Designing a minibinder against a bacterial XRE family regulator

The target was a bacterial transcriptional regulator of the XRE family, possibly just one domain of it.

Target sequence: MTDPSSDSELLRGTGNLFADLGLADSSLRQLRAILAAEIIKTLDTERLTVRDAEARTGIAAADFSRIRQVRLDRFTIDRLMRILDRLNRDVRINISVTPRRGSALAA

Its site combined a greasy patch around L17, F18 and L21, a helical face running from Q30 to D44, and a stretch from R68 to R71. The binder, 94 residues long, met it with several strands, a loop and its second helix.

Starting binder: MDKELIKKLVKRTEKELGVGFEPIPSLENDYMNFKNKEKPAIQFRLTERDGRFALVVFLRINKNDKEVVDVAPDITFDQAFKGIVKFIRKYLNQ

Every structure and every effect on binding came from a computer model, and none was measured. Each candidate was built on, and compared with, the best design so far, which we called the baseline.

1. The replacements A54→S, F58→H and K86→E were likely detrimental to binding, and the model could not place this candidate reliably. Binder K86 had lain against target L17 and L21, hydrogen bonded to the L17 backbone and formed a salt bridge with D20. A glutamate there might have repelled D20, although the other replacements also put polar groups near the target.

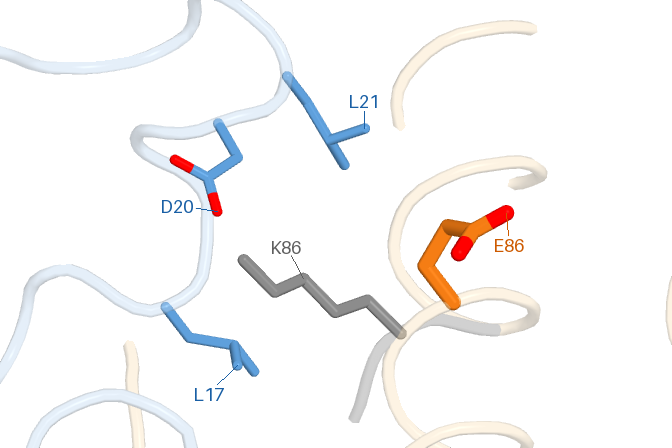
K86→E near target L17, D20 and L21, with the old side chain gray, the new one orange and the target's residues blue. Here and below, any dashes link polar atoms that lie close in one sampled model; the text counts only contacts that most of the models share.

2. L27→T, T47→D and L55→R appeared to impair predicted binding severely, leaving no dependable pose. The original side chains had rested on target R47, Q69 and F18, respectively. A charged arginine beside the F18 ring was a plausible culprit, but the three changes could not be separated.

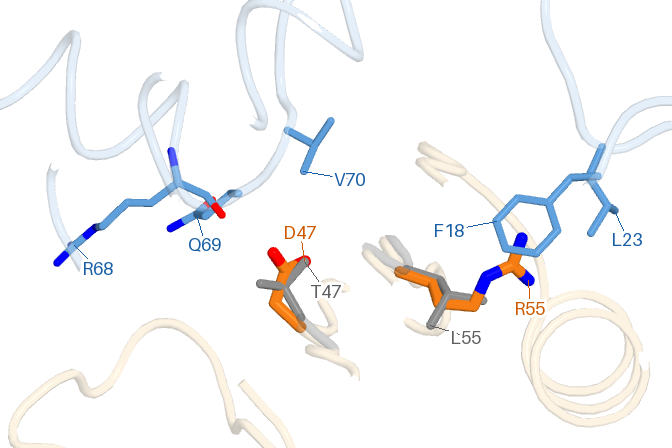
T47→D and L55→R, laid onto the earlier pose, with target F18, R68, Q69 and V70.

3. The binder carrying E28→M showed essentially no change in predicted affinity. The glutamate had touched target T49 and R68 and hydrogen bonded to the V50 backbone, whereas methionine kept only the R68 contact. Binder T47 gained a hydrogen bond to the target's Q69 backbone, perhaps offsetting the loss. We kept the baseline.

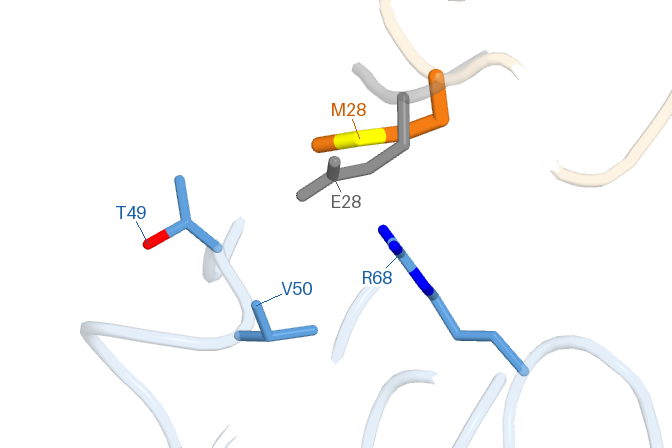
E28→M beside target T49, V50 and R68.

4. In this binder, A54→V did not appreciably alter modelled binding. Valine leaned on target V70 just as alanine had, so there seemed to be room for a little more hydrocarbon but no reward for it. The alanine stayed.

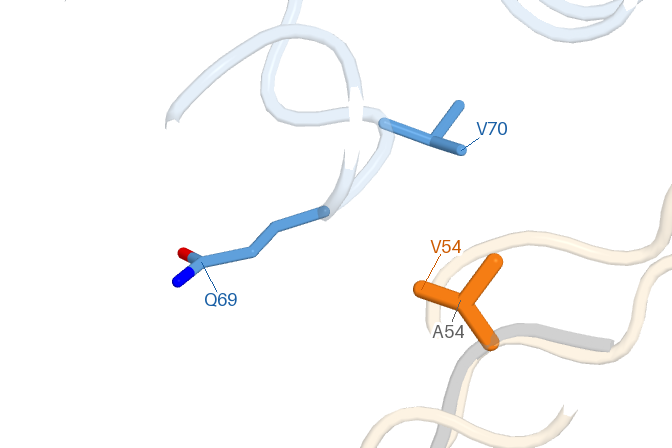
A54→V beside target Q69 and V70.

5. Next came L27→Y, D30→E and A72→V, and the predicted verdict was a loss. Tyrosine still met target R47, but the longer acid at binder position 30 traded a salt bridge with target R68 for a hydrogen bond to S65. Valine reached target L17 and L21 as well as F18, yet the pose shifted and binder L55 and V57 came off F18. Extra contact at one position may have cost its neighbours their fit.

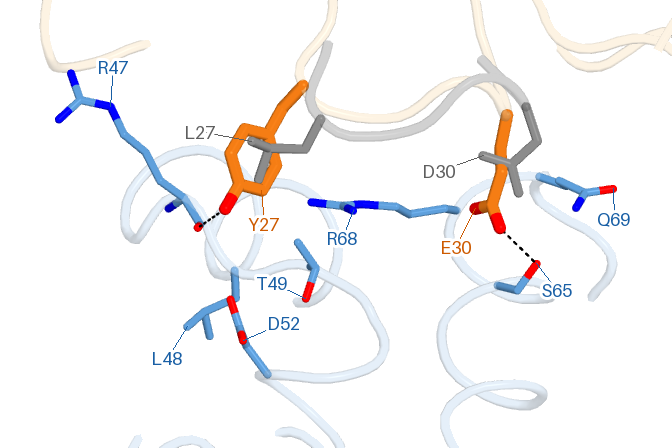
L27→Y and D30→E among target R47, T49, S65 and R68.

6. Under L55→Y and V68→N, expected affinity fell sharply, and no convincing complex emerged. Binder L55 had sat against target F18, and binder V68 against target A37 and K41. One replacement added bulk and the other polarity, and either could have spoiled a close hydrophobic fit.

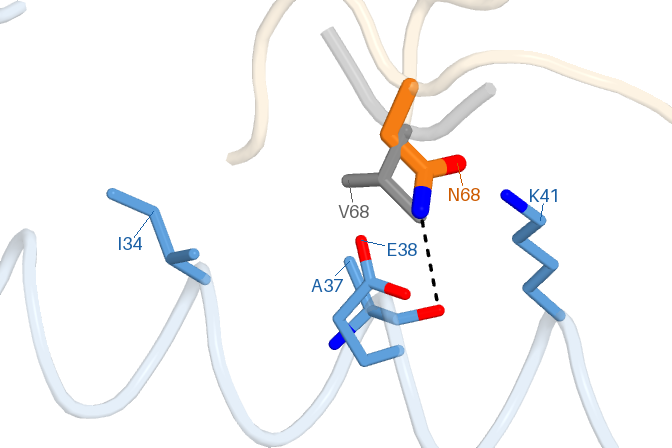
V68→N near target I34, A37, E38 and K41.

7. Y31→I, A54→L and Q79→V were likely very harmful to binding, and the pose became uncertain. The old residues had contacted target R68, V70 and L23, in that order. Leucine may have exceeded the room that valine had found at binder position 54, or the loss of the aromatic ring against target R68 may have mattered more.

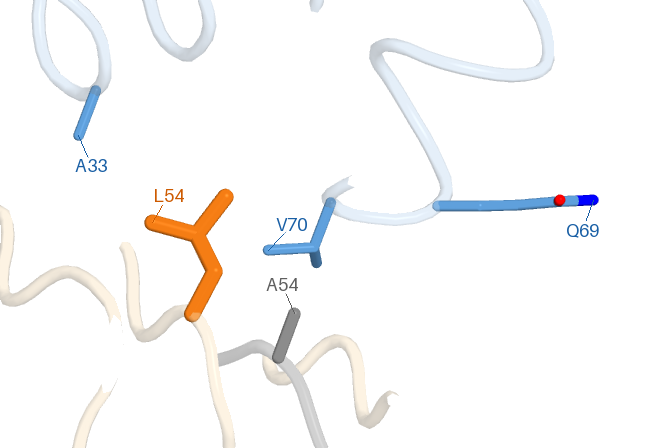
A54→L near target A33, Q69 and V70.

8. V56→A and V71→P appeared to weaken predicted binding greatly, again without a trustworthy pose. Binder V56 had only grazed the target, but binder V71 had nestled against target A33 and I34 and hydrogen bonded through its backbone to Q30. Proline has no amide hydrogen and fits poorly in strands, so it was the likelier cause.

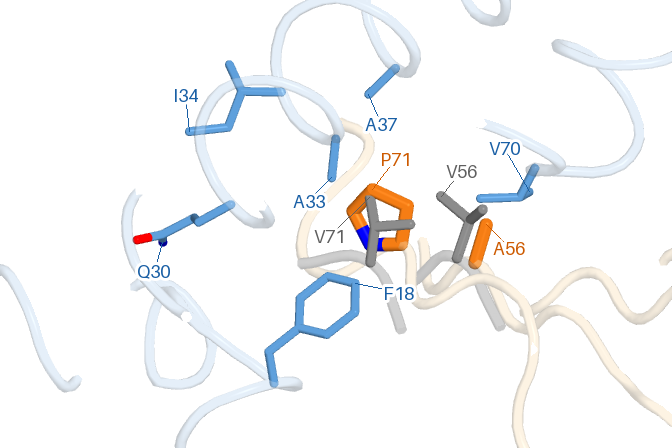
V71→P and V56→A near target Q30, A33, I34 and A37.

9. The binder carrying N29→D, D70→S and K86→M showed a gain in predicted affinity and became the baseline. Binder position 29 had no lasting target contact before or after. Serine kept a hydrogen bond to the target's L17 backbone but gave up the aspartate's bonds to F18 and Q30, while methionine lay against target D20 without the lysine's salt bridge. Binder D30 and T47 gained hydrogen bonds to target S65 and Q69. With so much lost as well, the contacts did not readily explain the gain.

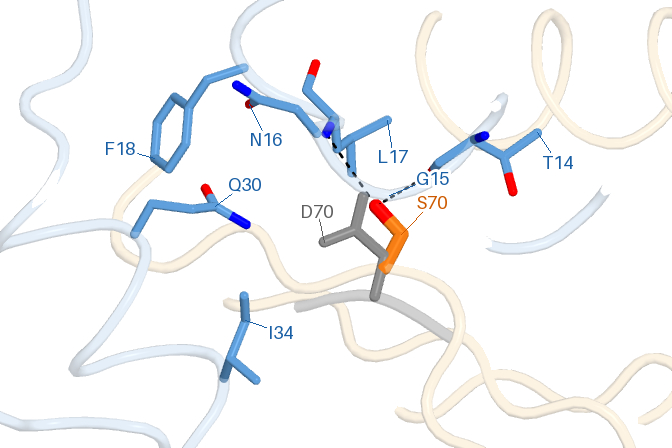
D70→S near target N16, L17, F18 and Q30.

10. P73→N, on its own, boosted modelled binding substantially and was carried forward. Proline had offered only nonpolar contact with target F18, A33 and V70. Asparagine stayed against target V70 and hydrogen bonded to its backbone, while the binder's own backbone now bonded to target R29. Nearby, binder V71 and A72 settled onto target I34 and F18. We inferred that a short amide side chain, on a backbone freed from the proline ring, suited the polar groups here.

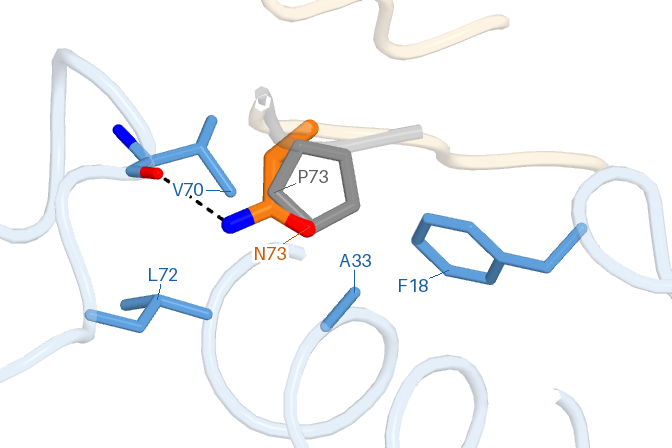
P73→N among target F18, A33, V70 and L72.

11. We then saw E28→T, R49→I and K66→V, for which the computed verdict was neutral. Threonine largely withdrew from target R68. Isoleucine removed a positive charge from beside target R71 and touched Q69 instead. Valine kept the backbone hydrogen bond to target K41 but lost the lysine's salt bridge with D44. Relief from repulsion may have balanced the lost attraction, and the baseline stood.

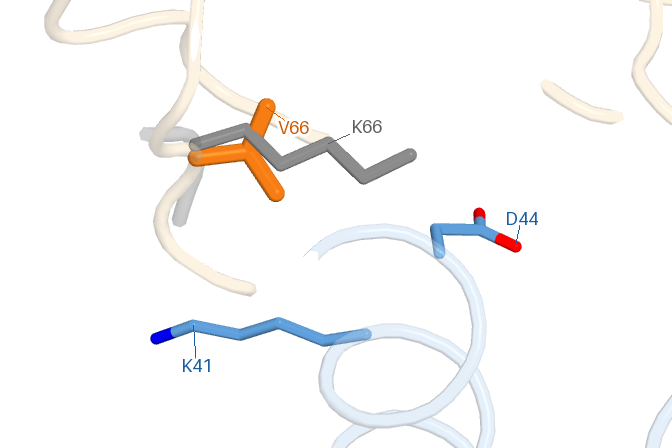
K66→V beside target K41 and D44.

12. Under K90→R, predicted affinity held steady. Arginine reproduced the lysine's contact and hydrogen bond with target T14, along with its salt bridge to D20. Either positive side chain seemed to serve, and the lysine remained.

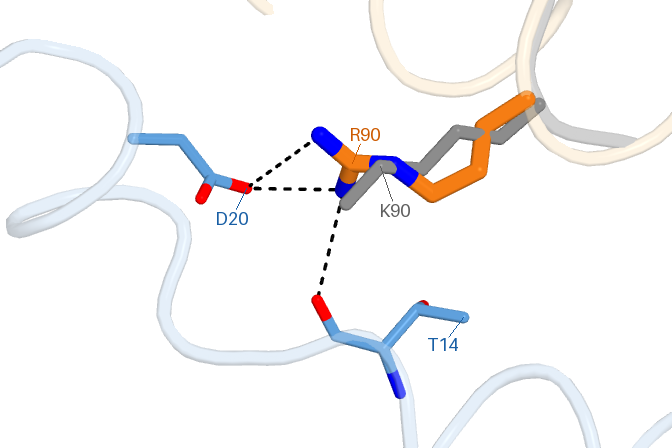
K90→R beside target T14 and D20.

13. R45→H and S70→D were likely beneficial for binding, and this candidate became the baseline. Histidine exchanged the arginine's salt bridge with target D44 for contact with I40 and a hydrogen bond to the R68 backbone. The serine had by now drifted almost clear of target L17, whereas the restored aspartate bonded to the N16 and L17 backbone and to Q30. Carboxylates accept hydrogen bonds well from exposed backbone amides, so aspartate looked well suited here, though it shared the credit with histidine.

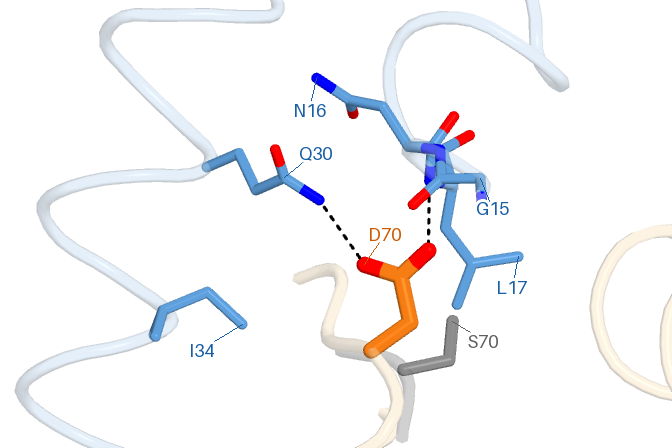
S70→D near target G15, N16, L17 and Q30.

14. Y31→W and V68→Y appeared to damage predicted binding badly. Tryptophan hydrogen bonded to the target's R68 backbone and reached V70, but tyrosine left the valine's seat on target A37, E38 and K41 and only brushed R12 and G13. The pose shifted, and binder L27 lost its hold on target R47, L48 and T49. The ring at binder position 68 was perhaps too large to lie against the helix.

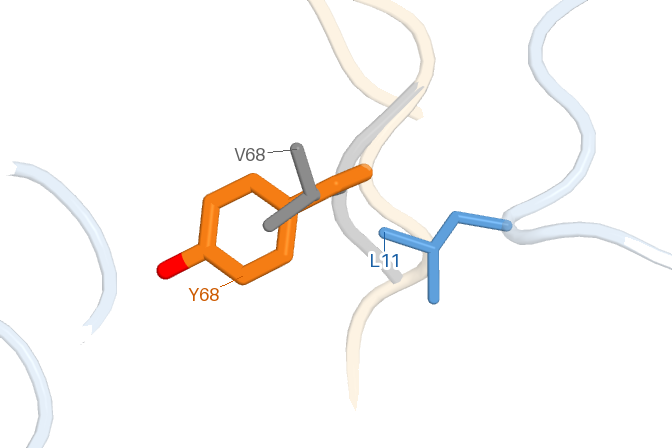
V68→Y with target L11, the old binder laid onto the new pose.

15. The binder carrying V56→T, K66→W and N73→V showed a large loss of predicted affinity. Threonine loosened the contact with target A37. Tryptophan spread over target K41, D44 and T45 but could form no salt bridge. Valine lost both of the asparagine's hydrogen bonds, to target R29 and V70. Given what asparagine had brought, its removal probably accounted for part of the drop.

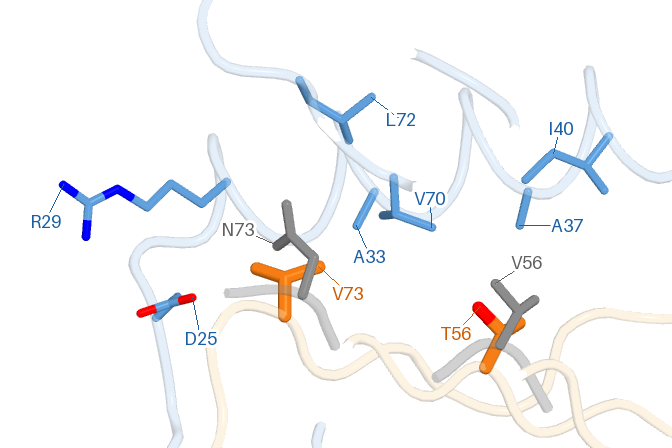
N73→V and V56→T near target R29, A33, A37 and V70.

16. D70→G, A72→L and N73→S reduced modelled binding. Glycine lacked the side chain that had bonded to target N16, L17 and Q30, and leucine slid from target L17 toward L23 while keeping F18. Serine still touched target V70 but made neither of the asparagine's hydrogen bonds. Removing two polar anchors at once seemed the simplest explanation.

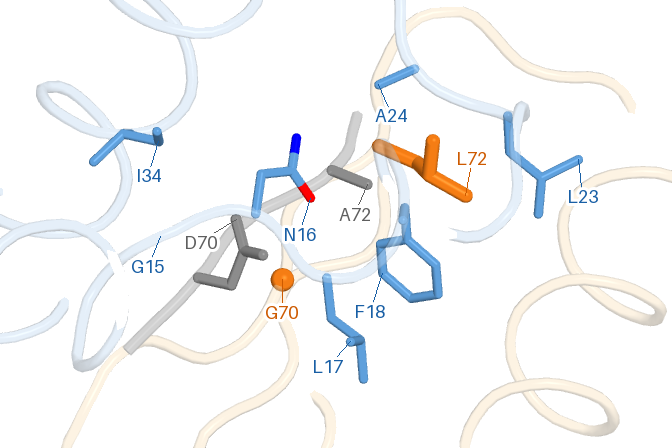
D70→G and A72→L near target N16, L17, F18 and L23.

17. For F58→W, L59→Y and N73→Q, the predicted verdict was a loss. Tryptophan added target I40 to the existing K41 contact, and tyrosine found no stable partner where leucine had skimmed target L11. Glutamine carried the same amide as asparagine, one carbon farther out, yet lost the hydrogen bonds to target R29 and V70. That suggested that length mattered as well as chemistry.

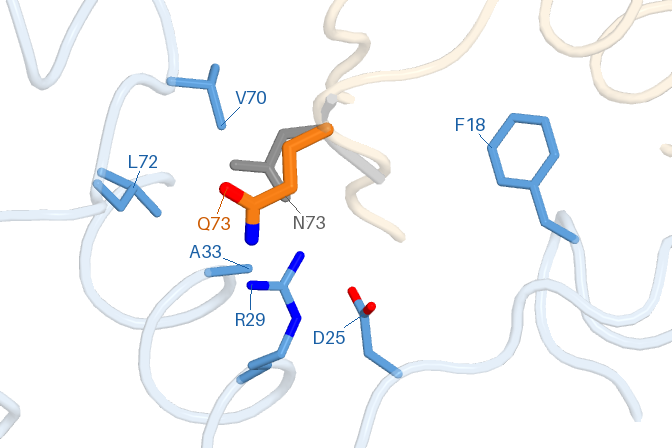
N73→Q near target R29, A33, V70 and L72.

18. Under F58→W alone, expected affinity stayed about level, so the baseline was retained. The larger ring again covered target I40 and K41, while binder V68 lost its contact with target K41, apparently an even trade. This pointed to the other two replacements as the source of the previous candidate's loss.

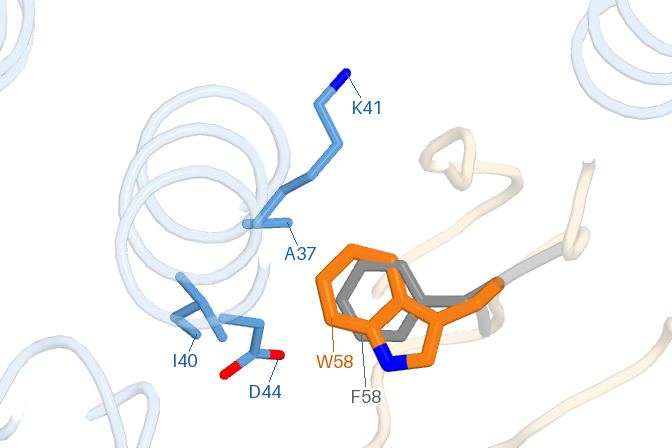
F58→W beside target A37, I40, K41 and D44.

19. D70→H, K82→I and K90→Y were likely highly detrimental to binding, and the binder docked differently. Histidine bonded to target D20 in place of the aspartate's partners, N16, L17 and Q30. Both lysines had been marginal to the interface, but isoleucine now lay on target A37, I40 and V70, and tyrosine on L21 and L23. Losing an anchor while adding greasy surface may have encouraged this other arrangement.

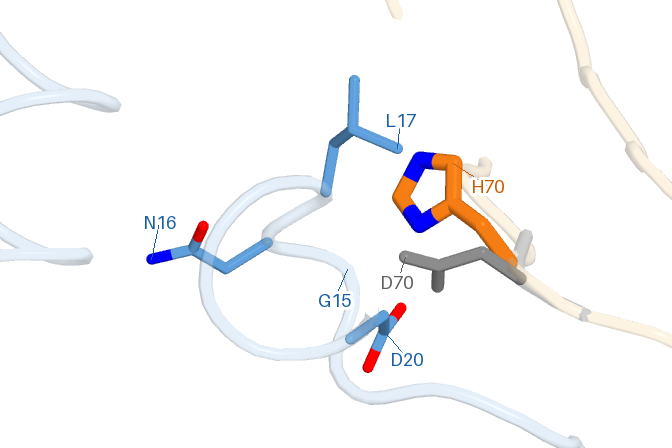
D70→H near target G15, N16, L17 and D20, the old binder laid onto the new pose.

The best design overall was candidate 13, which differed from the start by N29→D, R45→H, P73→N and K86→M. It was predicted to bind far better than the starting binder, with a confidently modelled interface.

Final binder: MDKELIKKLVKRTEKELGVGFEPIPSLEDDYMNFKNKEKPAIQFHLTERDGRFALVVFLRINKNDKEVVDVANDITFDQAFKGIVMFIRKYLNQ

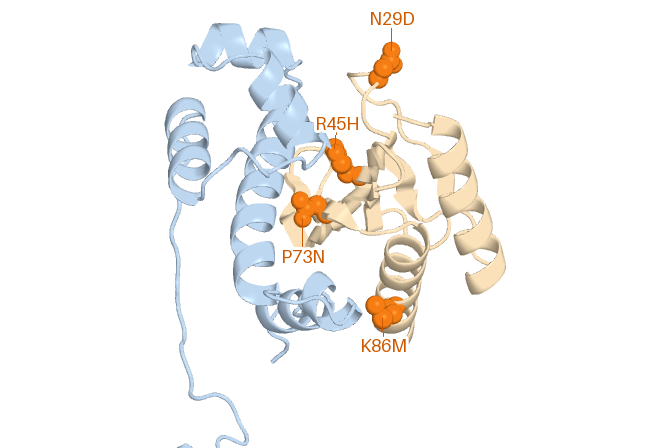
The final complex, with the target pale blue, the binder pale orange and the side chains that differ from the start as orange spheres.

So what did this target want? Above all, the predictions favored a binder strand with short polar side chains that could reach the target's backbone. Binder N73, bonding to target R29 and V70, was the clearest case, and binder D70, bonding to target N16, L17 and Q30, was a likely second. Around them, the favored design set compact hydrophobic residues, V68, V71 and A72, against the target's helix and its L17 and F18 patch, with binder L55 and M86 also at that patch. Binder H45 and T47 bonded to the backbone of target R68 and Q69, and the binder loop from L27 to Y31 held the edge of the site.

The predictions tolerated single replacements at binder positions 28, 54, 58 and 90 without rewarding them. They disfavored candidates with proline at binder position 71, a bulky or polar residue at 55 or 68, an acid at 86, or a substitute for the asparagine at 73. Apart from proline at 73, those warnings came from combined replacements, so they were best read as likely hazards.